Shaping a nanobody against CutA

A glutamate near the end of a helix stands at the centre of this site, with a leucine next door and a proline-bearing loop just beyond. The target is CutA, a divalent-cation tolerance protein from Parvularculaceae, and the binder is a nanobody of 124 residues.

Target sequence: MSDCVILYVTAPDTPTANTLARALIDDRAAACVNVLPGVTSHFVWDGAAQCAEETVMIVKTTTKAAGRARQLIAELHPYDTPAIIALPVDRNRSSGAYLGWISLQTP

Starting nanobody: QVQLQESGGGLEQAGDSLRLSCAASGLDKRNSVIGWFRQAPGKEREFVAYITLSTGYTYYTNSVKGRFTISRDNAKNTVYLQMNSLKPEDTAVYYCARLRKTGDRGGSPEWAYWGQGTQVTVSS

Structure prediction before any mutation:
Amino acid sequence: MSDCVILYVTAPDTPTANTLARALIDDRAAACVNVLPGVTSHFVWDGAAQCAEETVMIVKTTTKAAGRARQLIAELHPYDTPAIIALPVDRNRSSGAYLGWISLQTP
Amino acid sequence: QVQLQESGGGLEQAGDSLRLSCAASGLDKRNSVIGWFRQAPGKEREFVAYITLSTGYTYYTNSVKGRFTISRDNAKNTVYLQMNSLKPEDTAVYYCARLRKTGDRGGSPEWAYWGQGTQVTVSS
């Protein structure tokens, strides 16, 4: 069974997130991308508190494809340092059929 | 400073092929995205295709998919647009541009550093 990972990614808006998602699916670097608009981000940047509306992407992929996915996201993403965080998937508590499907989509 | 220069335009007959070049100077950064656009007389500029220079991903507008191929030669800092099966509606000035990053805080990317354009004319 192939190891699966989720990439947690933020984008400045939904059109940007959809552009990234389309590229990931076309390139078979991800099996599925959920796009969640309406996220409020709180952070400190350049010494000042910031609050911005962003879009979250949940990128369902495999360990094998994740490097390519990260590189493609970084290249197309408008930020120089986009948030791209890998989250492990618990194989034993996840749907084996669904994880298998992810592996088939990301050769 | 990034500068883009198109070349390779000309007069062709319908069904012919033509290859455009987009030469980049000052492109010393990693991770760049180069796109082709076109503008027919009296029309707005429209997207044709882009390529990611590091990862090699390509994306095309529907009207050229299957006929046009975008490619790159990173050693020569050049992006190509191979146009096959040309149609009269492909007649336009073709421009290349680079997708500009907005830094780390907000905003959608913009296409920038536009070249001067190269004319493609396709007669029936």

Every structure and every change in binding here is a computed prediction, and none has been measured. Numbering runs sequentially along each chain, without an antibody numbering scheme.

That glutamate is the target's Glu75. At the start, the nanobody's CDR2 loop surrounds it and its neighbour Leu76, while CDR3 follows the target loop from His77 to Thr81. Each round mutates the best nanobody so far, called the reference, and is compared with it.

Round 1. Does Gly107→Ala/Pro109→Ile show enhanced predicted affinity over the starting design? In CDR3, Gly107 grazes the target's Pro12 and Pro78, and Pro109 rests on Pro78.

Result: Yes, predicted affinity is enhanced, and this variant becomes the reference. Ile109 keeps Pro78 and reaches the target's Thr16 and Thr19, while Ala107 makes only light contact. Other contacts shift too, with binder Leu99 meeting target Leu76 and binder Arg105 meeting target Phe43. Isoleucine's wider nonpolar reach plausibly helps, though this round cannot separate the mutations.

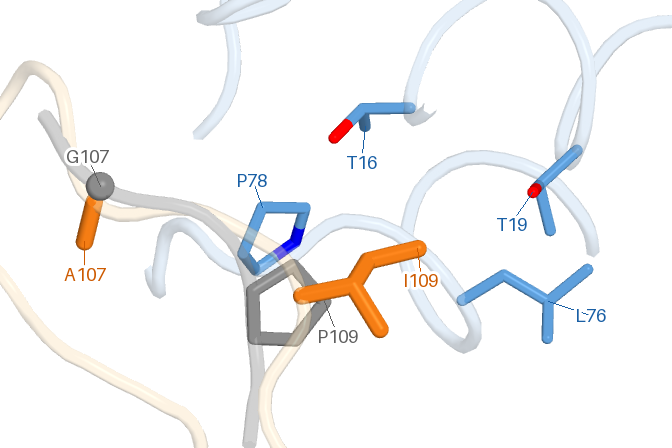
Gly107→Ala/Pro109→Ile, with old side chains gray, new ones orange, and target Thr16, Thr19, Leu76 and Pro78 blue. These views use one predicted model apiece and draw its polar contacts as dashes; the text goes by what most predictions agree on, which may be fewer bonds.

Round 2. Could Ser54→Leu give a tighter predicted hold on the target? Ser54, in CDR2, hydrogen-bonds through its backbone to the target's Glu75.

Result: No, the modelled hold stays similar, and the reference stands. Leucine keeps that bond and packs against Gln71 and Glu75, but covering these polar side chains apparently earns little.

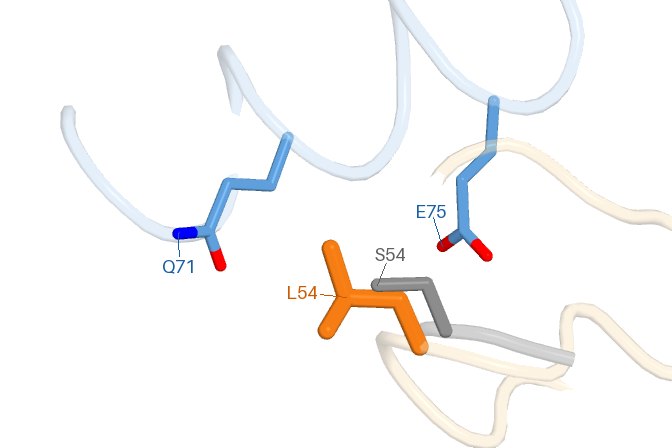
Ser54→Leu beside target Gln71 and Glu75.

Round 3. Is Ser54→Phe predicted to be a stronger or weaker binder than the reference? The same serine is replaced, with its backbone bond to the target's Glu75.

Result: Stronger, by prediction, and Phe54 joins Ala107 and Ile109 in the reference. The bond survives, the ring lies against the target's Gln71, and binder Arg30 gains a backbone hydrogen bond to that glutamine. A flat ring may suit this surface better than branched leucine, although the contacts alone do not settle why.

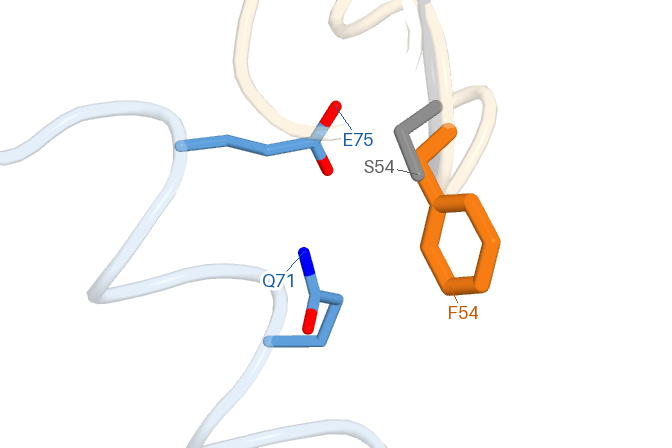
Ser54→Phe beside target Gln71 and Glu75.

Round 4. Could Arg105→Tyr boost predicted binding? Arg105, in CDR3, lies against the target's Phe43 and Tyr79 and forms a salt bridge with its Glu54.

Result: No, binding likely stays level in the model, so arginine remains. Tyrosine keeps both aromatic neighbours, adds the target's Ala52 and hydrogen-bonds to Glu54. A large side chain with a polar tip seems able to replace the charge.

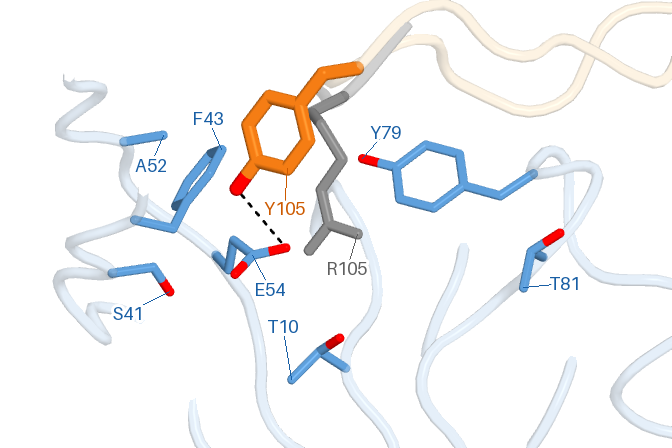
Arg105→Tyr among target Phe43, Ala52, Glu54 and Tyr79.

Round 5. Does Thr55→Tyr/Arg100→Phe enhance predicted affinity? Thr55, in CDR2, nestles against the target's Gln71, Leu72 and Glu75, bonding to Glu75 through both backbone and side chain. Arg100, in CDR3, only brushes the target's Pro78.

Result: No, predicted affinity is greatly diminished, and the pair is dropped. Tyr55 reaches the target's Asp27 and Arg68 but gives up the packing and side-chain bond with Glu75. That trade may be costly, though Phe100, still scarcely in contact, could also disturb its own loop.

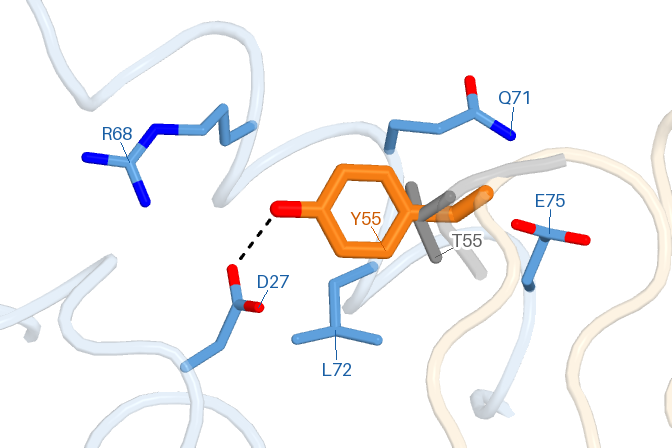
Thr55→Tyr among target Asp27, Arg68, Gln71, Leu72 and Glu75.

Round 6. Could Asn31→Arg/Tyr59→Glu tighten the modelled hold? Asn31, in CDR1, skims the target's Ala74 and Glu75, while Tyr59, in CDR2, leans on its Arg22.

Result: No, the predicted hold is far looser, and neither is kept. Arg31 bonds to the backbone of the target's Asp80, but Glu59 loses the Arg22 packing and sits near the target's Asp26. Repulsion between these acids is a reasonable suspect. Binder Val33 and Thr55 also lose packing on the helix.

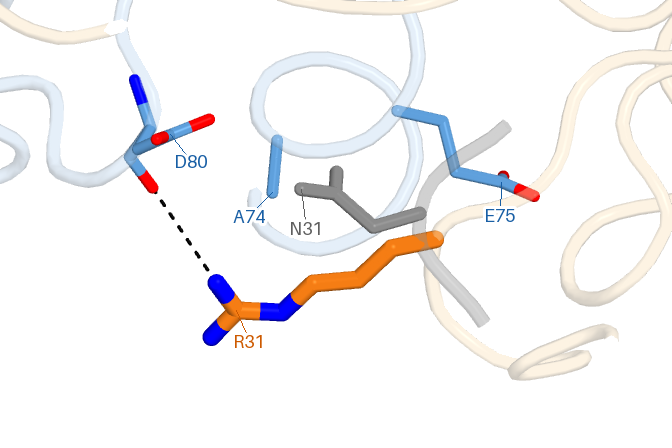
Asn31→Arg with target Ala74, Glu75 and Asp80.

Round 7. Is Thr52→Val/Gly103→Ala a stronger or weaker binder in the model? Thr52, in CDR2, presses on the target's Glu75 and Leu76, and Gly103, in CDR3, lies at the fringe of its Trp45 and Asp80.

Result: Weaker, as predicted, so the reference holds. Ala103 remains peripheral. Val52 adds contact with the target's Leu72, yet binder Leu53 loses its backbone bond to Glu75 and Thr55 its packing there. Valine has threonine's shape without its hydroxyl, which may help organize this loop.

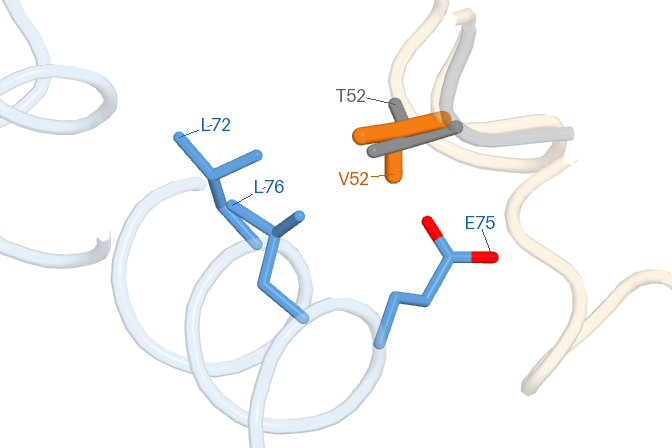
Thr52→Val against target Leu72, Glu75 and Leu76.

Round 8. Could Thr102→Ile/Arg105→Ser boost computed binding? Thr102, in CDR3, pairs backbone to backbone with the target's Pro78 and Asp80, and Arg105 spans its Phe43, Tyr79 and Glu54.

Result: No, the model suggests reduced binding, and both are discarded. Ile102 preserves the backbone bonds, but Ser105 makes no salt bridge and hardly reaches the rings. Binder Ile109 also slips off Pro78. The shortened side chain at 105 is the likelier cause, though it is not tested alone.

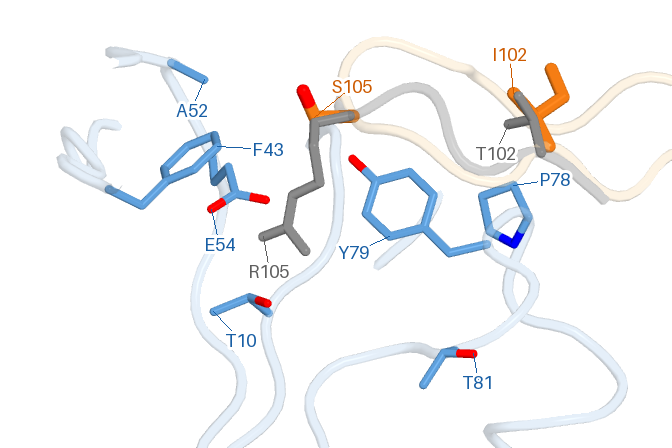
Thr102→Ile/Arg105→Ser near target Phe43, Glu54, Pro78 and Tyr79.

Round 9. Does Gly106→Ser show enhanced predicted affinity? Gly106, in CDR3, makes a backbone hydrogen bond to the target's Tyr79.

Result: No, predicted affinity is comparable, and glycine stays. Ser106 finds no lasting contact, but the backbone of binder Arg105 takes over the bond to Tyr79, perhaps compensating. Binder Arg30 loses its bond to the target's Gln71 at no evident cost.

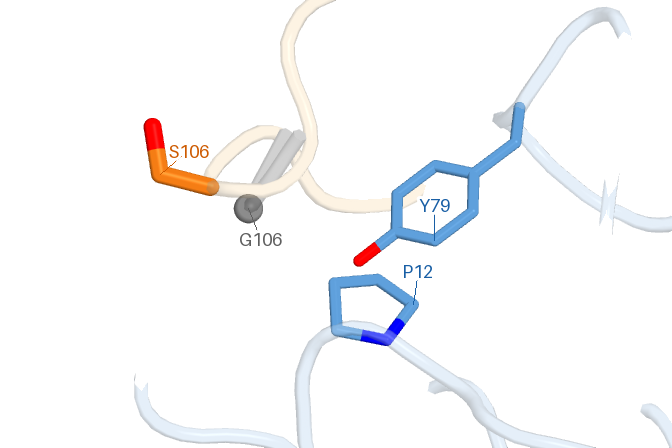
Gly106→Ser near target Pro12 and Tyr79.

Round 10. Could Gly103→Ala/Arg105→Tyr give a tighter predicted hold? Gly103 grazes the target's Trp45 and Asp80, while Arg105 engages its Phe43, Tyr79 and Glu54.

Result: No, the modelled hold stays similar, leaving the reference unchanged. Tyr105 packs on both rings, this time without bonding to Glu54, so packing may be what counts here. Ala103 is still marginal and appears harmless, which points toward Val52 as the trouble in round 7.

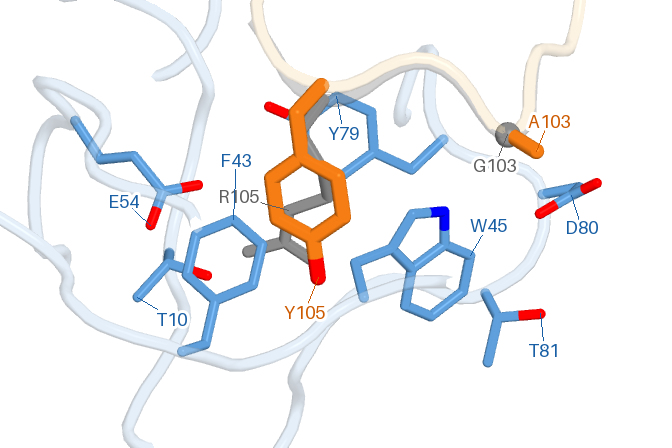
Gly103→Ala/Arg105→Tyr near target Phe43, Trp45, Glu54, Tyr79 and Asp80.

Round 11. Is Tyr50→Arg predicted to bind more strongly or more weakly? Tyr50, in CDR2, covers the target's Leu76.

Result: Far more weakly, by prediction, and it is set aside. The model cannot place this variant reliably, so there are no new contacts to read. Presumably a charged side chain makes a poor cover for leucine, particularly with the target's Arg22 nearby.

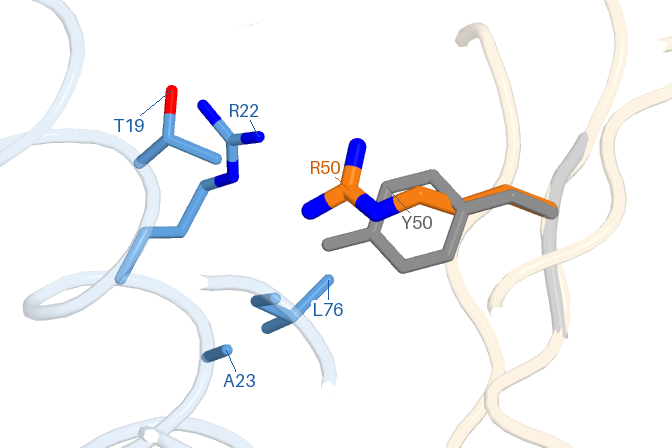
Tyr50→Arg laid onto the reference pose, with target Thr19, Arg22, Ala23 and Leu76.

Round 12. Could Asp104→Pro/Ala107→Gly boost predicted binding? In the reference's CDR3, Asp104 just brushes the target's Tyr79, and Ala107 skims its Pro12, Pro78 and Tyr79.

Result: No, modelled binding likely stays level, and the reference is retained. Pro104 packs on the target's Trp45, while Gly107 keeps the same faint contacts. Unless the two effects cancel, the methyl group of Ala107 contributes little.

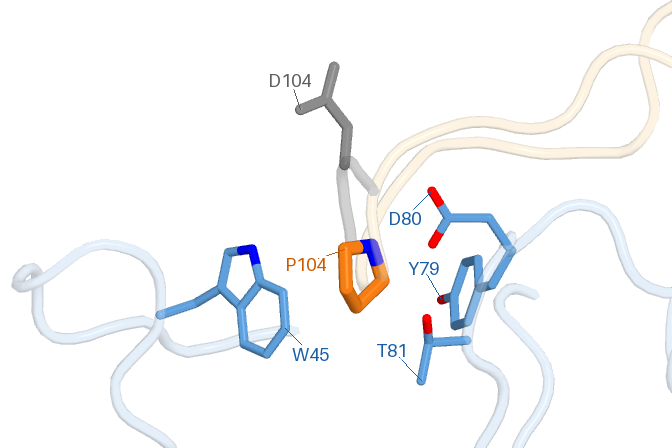
Asp104→Pro near target Trp45, Tyr79, Asp80 and Thr81, with the earlier binder laid onto the new pose.

Round 13. Does Ser108→Asn enhance predicted affinity? Ser108, in CDR3, lightly touches the target's Pro12, Asp13, Thr16 and Pro78.

Result: No, predicted affinity falls steeply, and serine stays. Asn108 settles on nothing, binder Thr102 loses both backbone bonds to the target's Pro78 and Asp80, and binder Leu99 leaves the target's Leu76. The larger side chain probably displaces the loop. A residue can matter for fit even when its own contacts are slight.

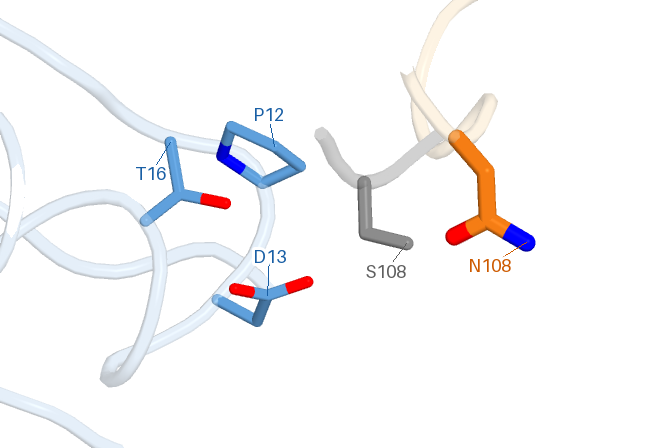
Ser108→Asn near target Pro12, Asp13 and Thr16.

Round 14. Could Asn31→Tyr/Ser32→Asn tighten the predicted hold? Both CDR1 residues graze the target's Glu75, and Asn31 also its Ala74.

Result: No, the computed hold is similar, and neither is adopted. Tyr31 packs on Ala74 and Glu75, Asn32 stays at the margin, and binder Arg30 loses its bond to the target's Gln71. This rim seems to accept bulk without rewarding it.

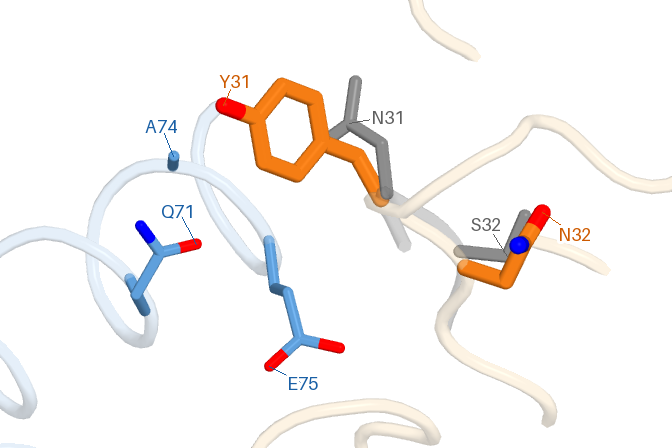
Asn31→Tyr/Ser32→Asn beside target Gln71, Ala74 and Glu75.

Round 15. Is Arg105→Tyr/Ile109→Pro a stronger or weaker binder in the model? Arg105 contacts the target's Phe43, Tyr79 and Glu54, and Ile109 its Thr16, Thr19 and Pro78.

Result: Weaker, by prediction, so the reference stands. Tyr105 still packs on the aromatic patch, but Pro109 reaches only Pro78. Since Tyr105 alone is neutral, the loss points to position 109 and its contact with the two threonines, supporting isoleucine as the useful change in round 1.

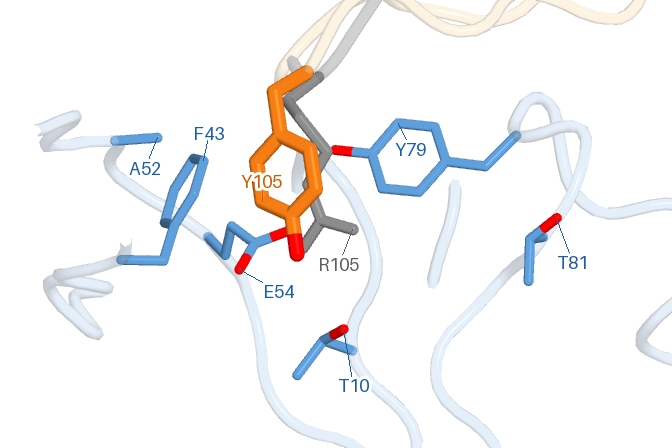
Arg105→Tyr among target Phe43, Ala52, Glu54 and Tyr79.

Round 16. Could Thr52→Asp/Ala107→Leu boost modelled binding? Thr52 sits against the target's Glu75 and Leu76, and Ala107 at the edge of its Pro12, Pro78 and Tyr79.

Result: No, binding is predicted to drop sharply, and the pair is rejected. No dependable pose emerges. Aspartate could repel Glu75, or leucine could crowd CDR3, and this round cannot tell them apart.

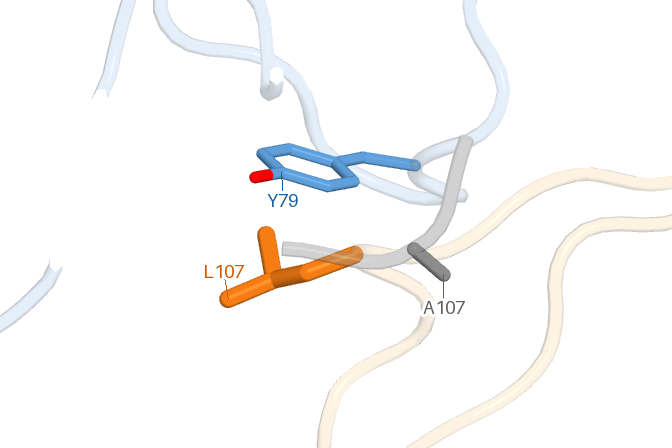
Ala107→Leu laid onto the reference pose, beside target Tyr79.

Round 17. Does Tyr59→Phe/Asp104→Leu show enhanced predicted affinity? Tyr59 rests on the target's Arg22, and Asp104 hardly reaches its Tyr79.

Result: No, predicted affinity is comparable, and nothing is carried forward. Phe59 keeps the Arg22 contact and Leu104 remains peripheral. The ring at 59 appears sufficient without its hydroxyl.

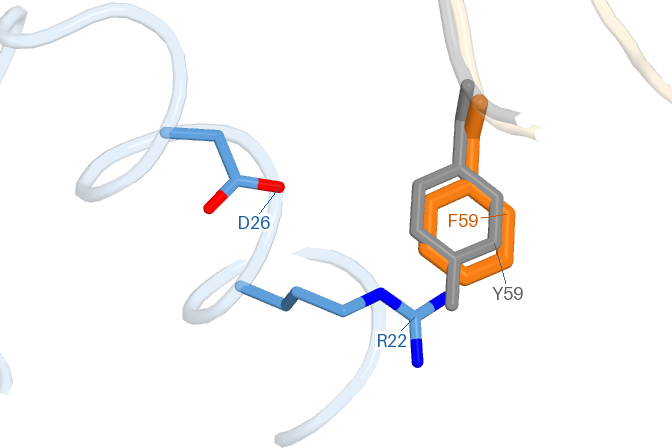
Tyr59→Phe near target Arg22 and Asp26.

Round 18. Could Thr52→Asp alone give a tighter predicted hold? Threonine here packs against the target's Glu75 and Leu76.

Result: No, the predicted hold is far looser, again without a trustworthy pose, and threonine stays. Burying an acid beside a glutamate and a leucine is probably costly. This mutation suffices to explain round 16, leaving the effect of Leu107 unknown.

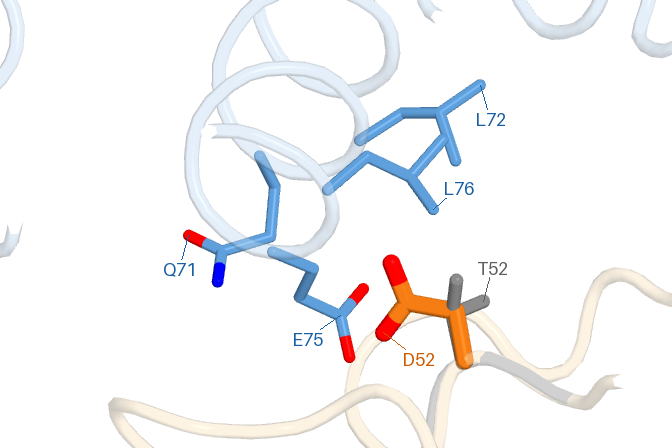
Thr52→Asp laid onto the reference pose, with target Gln71, Leu72, Glu75 and Leu76.

The best design overall is the one from round 3, carrying Ser54→Phe/Gly107→Ala/Pro109→Ile. It is predicted to bind far better than the start, with a confidently modelled interface.

Final nanobody: QVQLQESGGGLEQAGDSLRLSCAASGLDKRNSVIGWFRQAPGKEREFVAYITLFTGYTYYTNSVKGRFTISRDNAKNTVYLQMNSLKPEDTAVYYCARLRKTGDRGASIEWAYWGQGTQVTVSS

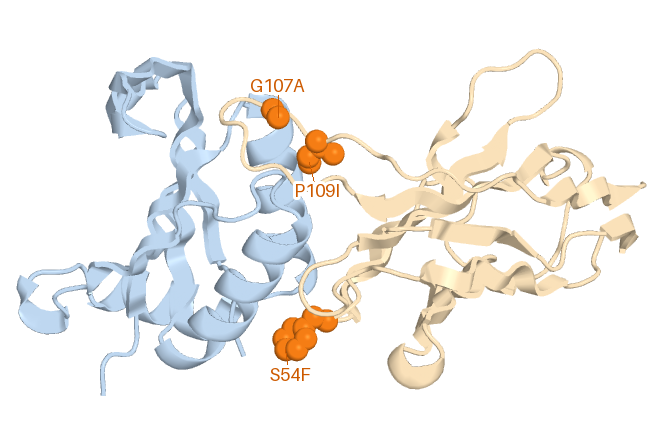
The final complex, with the target pale blue, the nanobody pale orange and the side chains that differ from the start as orange spheres.

So what does this target want? Around its Glu75 and Leu76, the predictions favor a close-fitting CDR2: tyrosine at 50, small hydroxyl-bearing threonines at 52 and probably 55, and phenylalanine at 54 against the target's Gln71. An aromatic ring at 59 suits the target's Arg22. Binder Tyr57, Lys101 and Val33 also contact the helices, but their importance is untested.

In CDR3, the predictions favor intact backbone pairing between position 102 and the target's Pro78 and Asp80, a large residue such as arginine or tyrosine at 105 against its Phe43 and Tyr79, a small serine at 108, and isoleucine at 109 to reach its Thr16 and Thr19. They argue against arginine at 50, aspartate at 52 and asparagine at 108, and less certainly against valine at 52, bulk at 55, an acid at 59 and a short side chain at 105.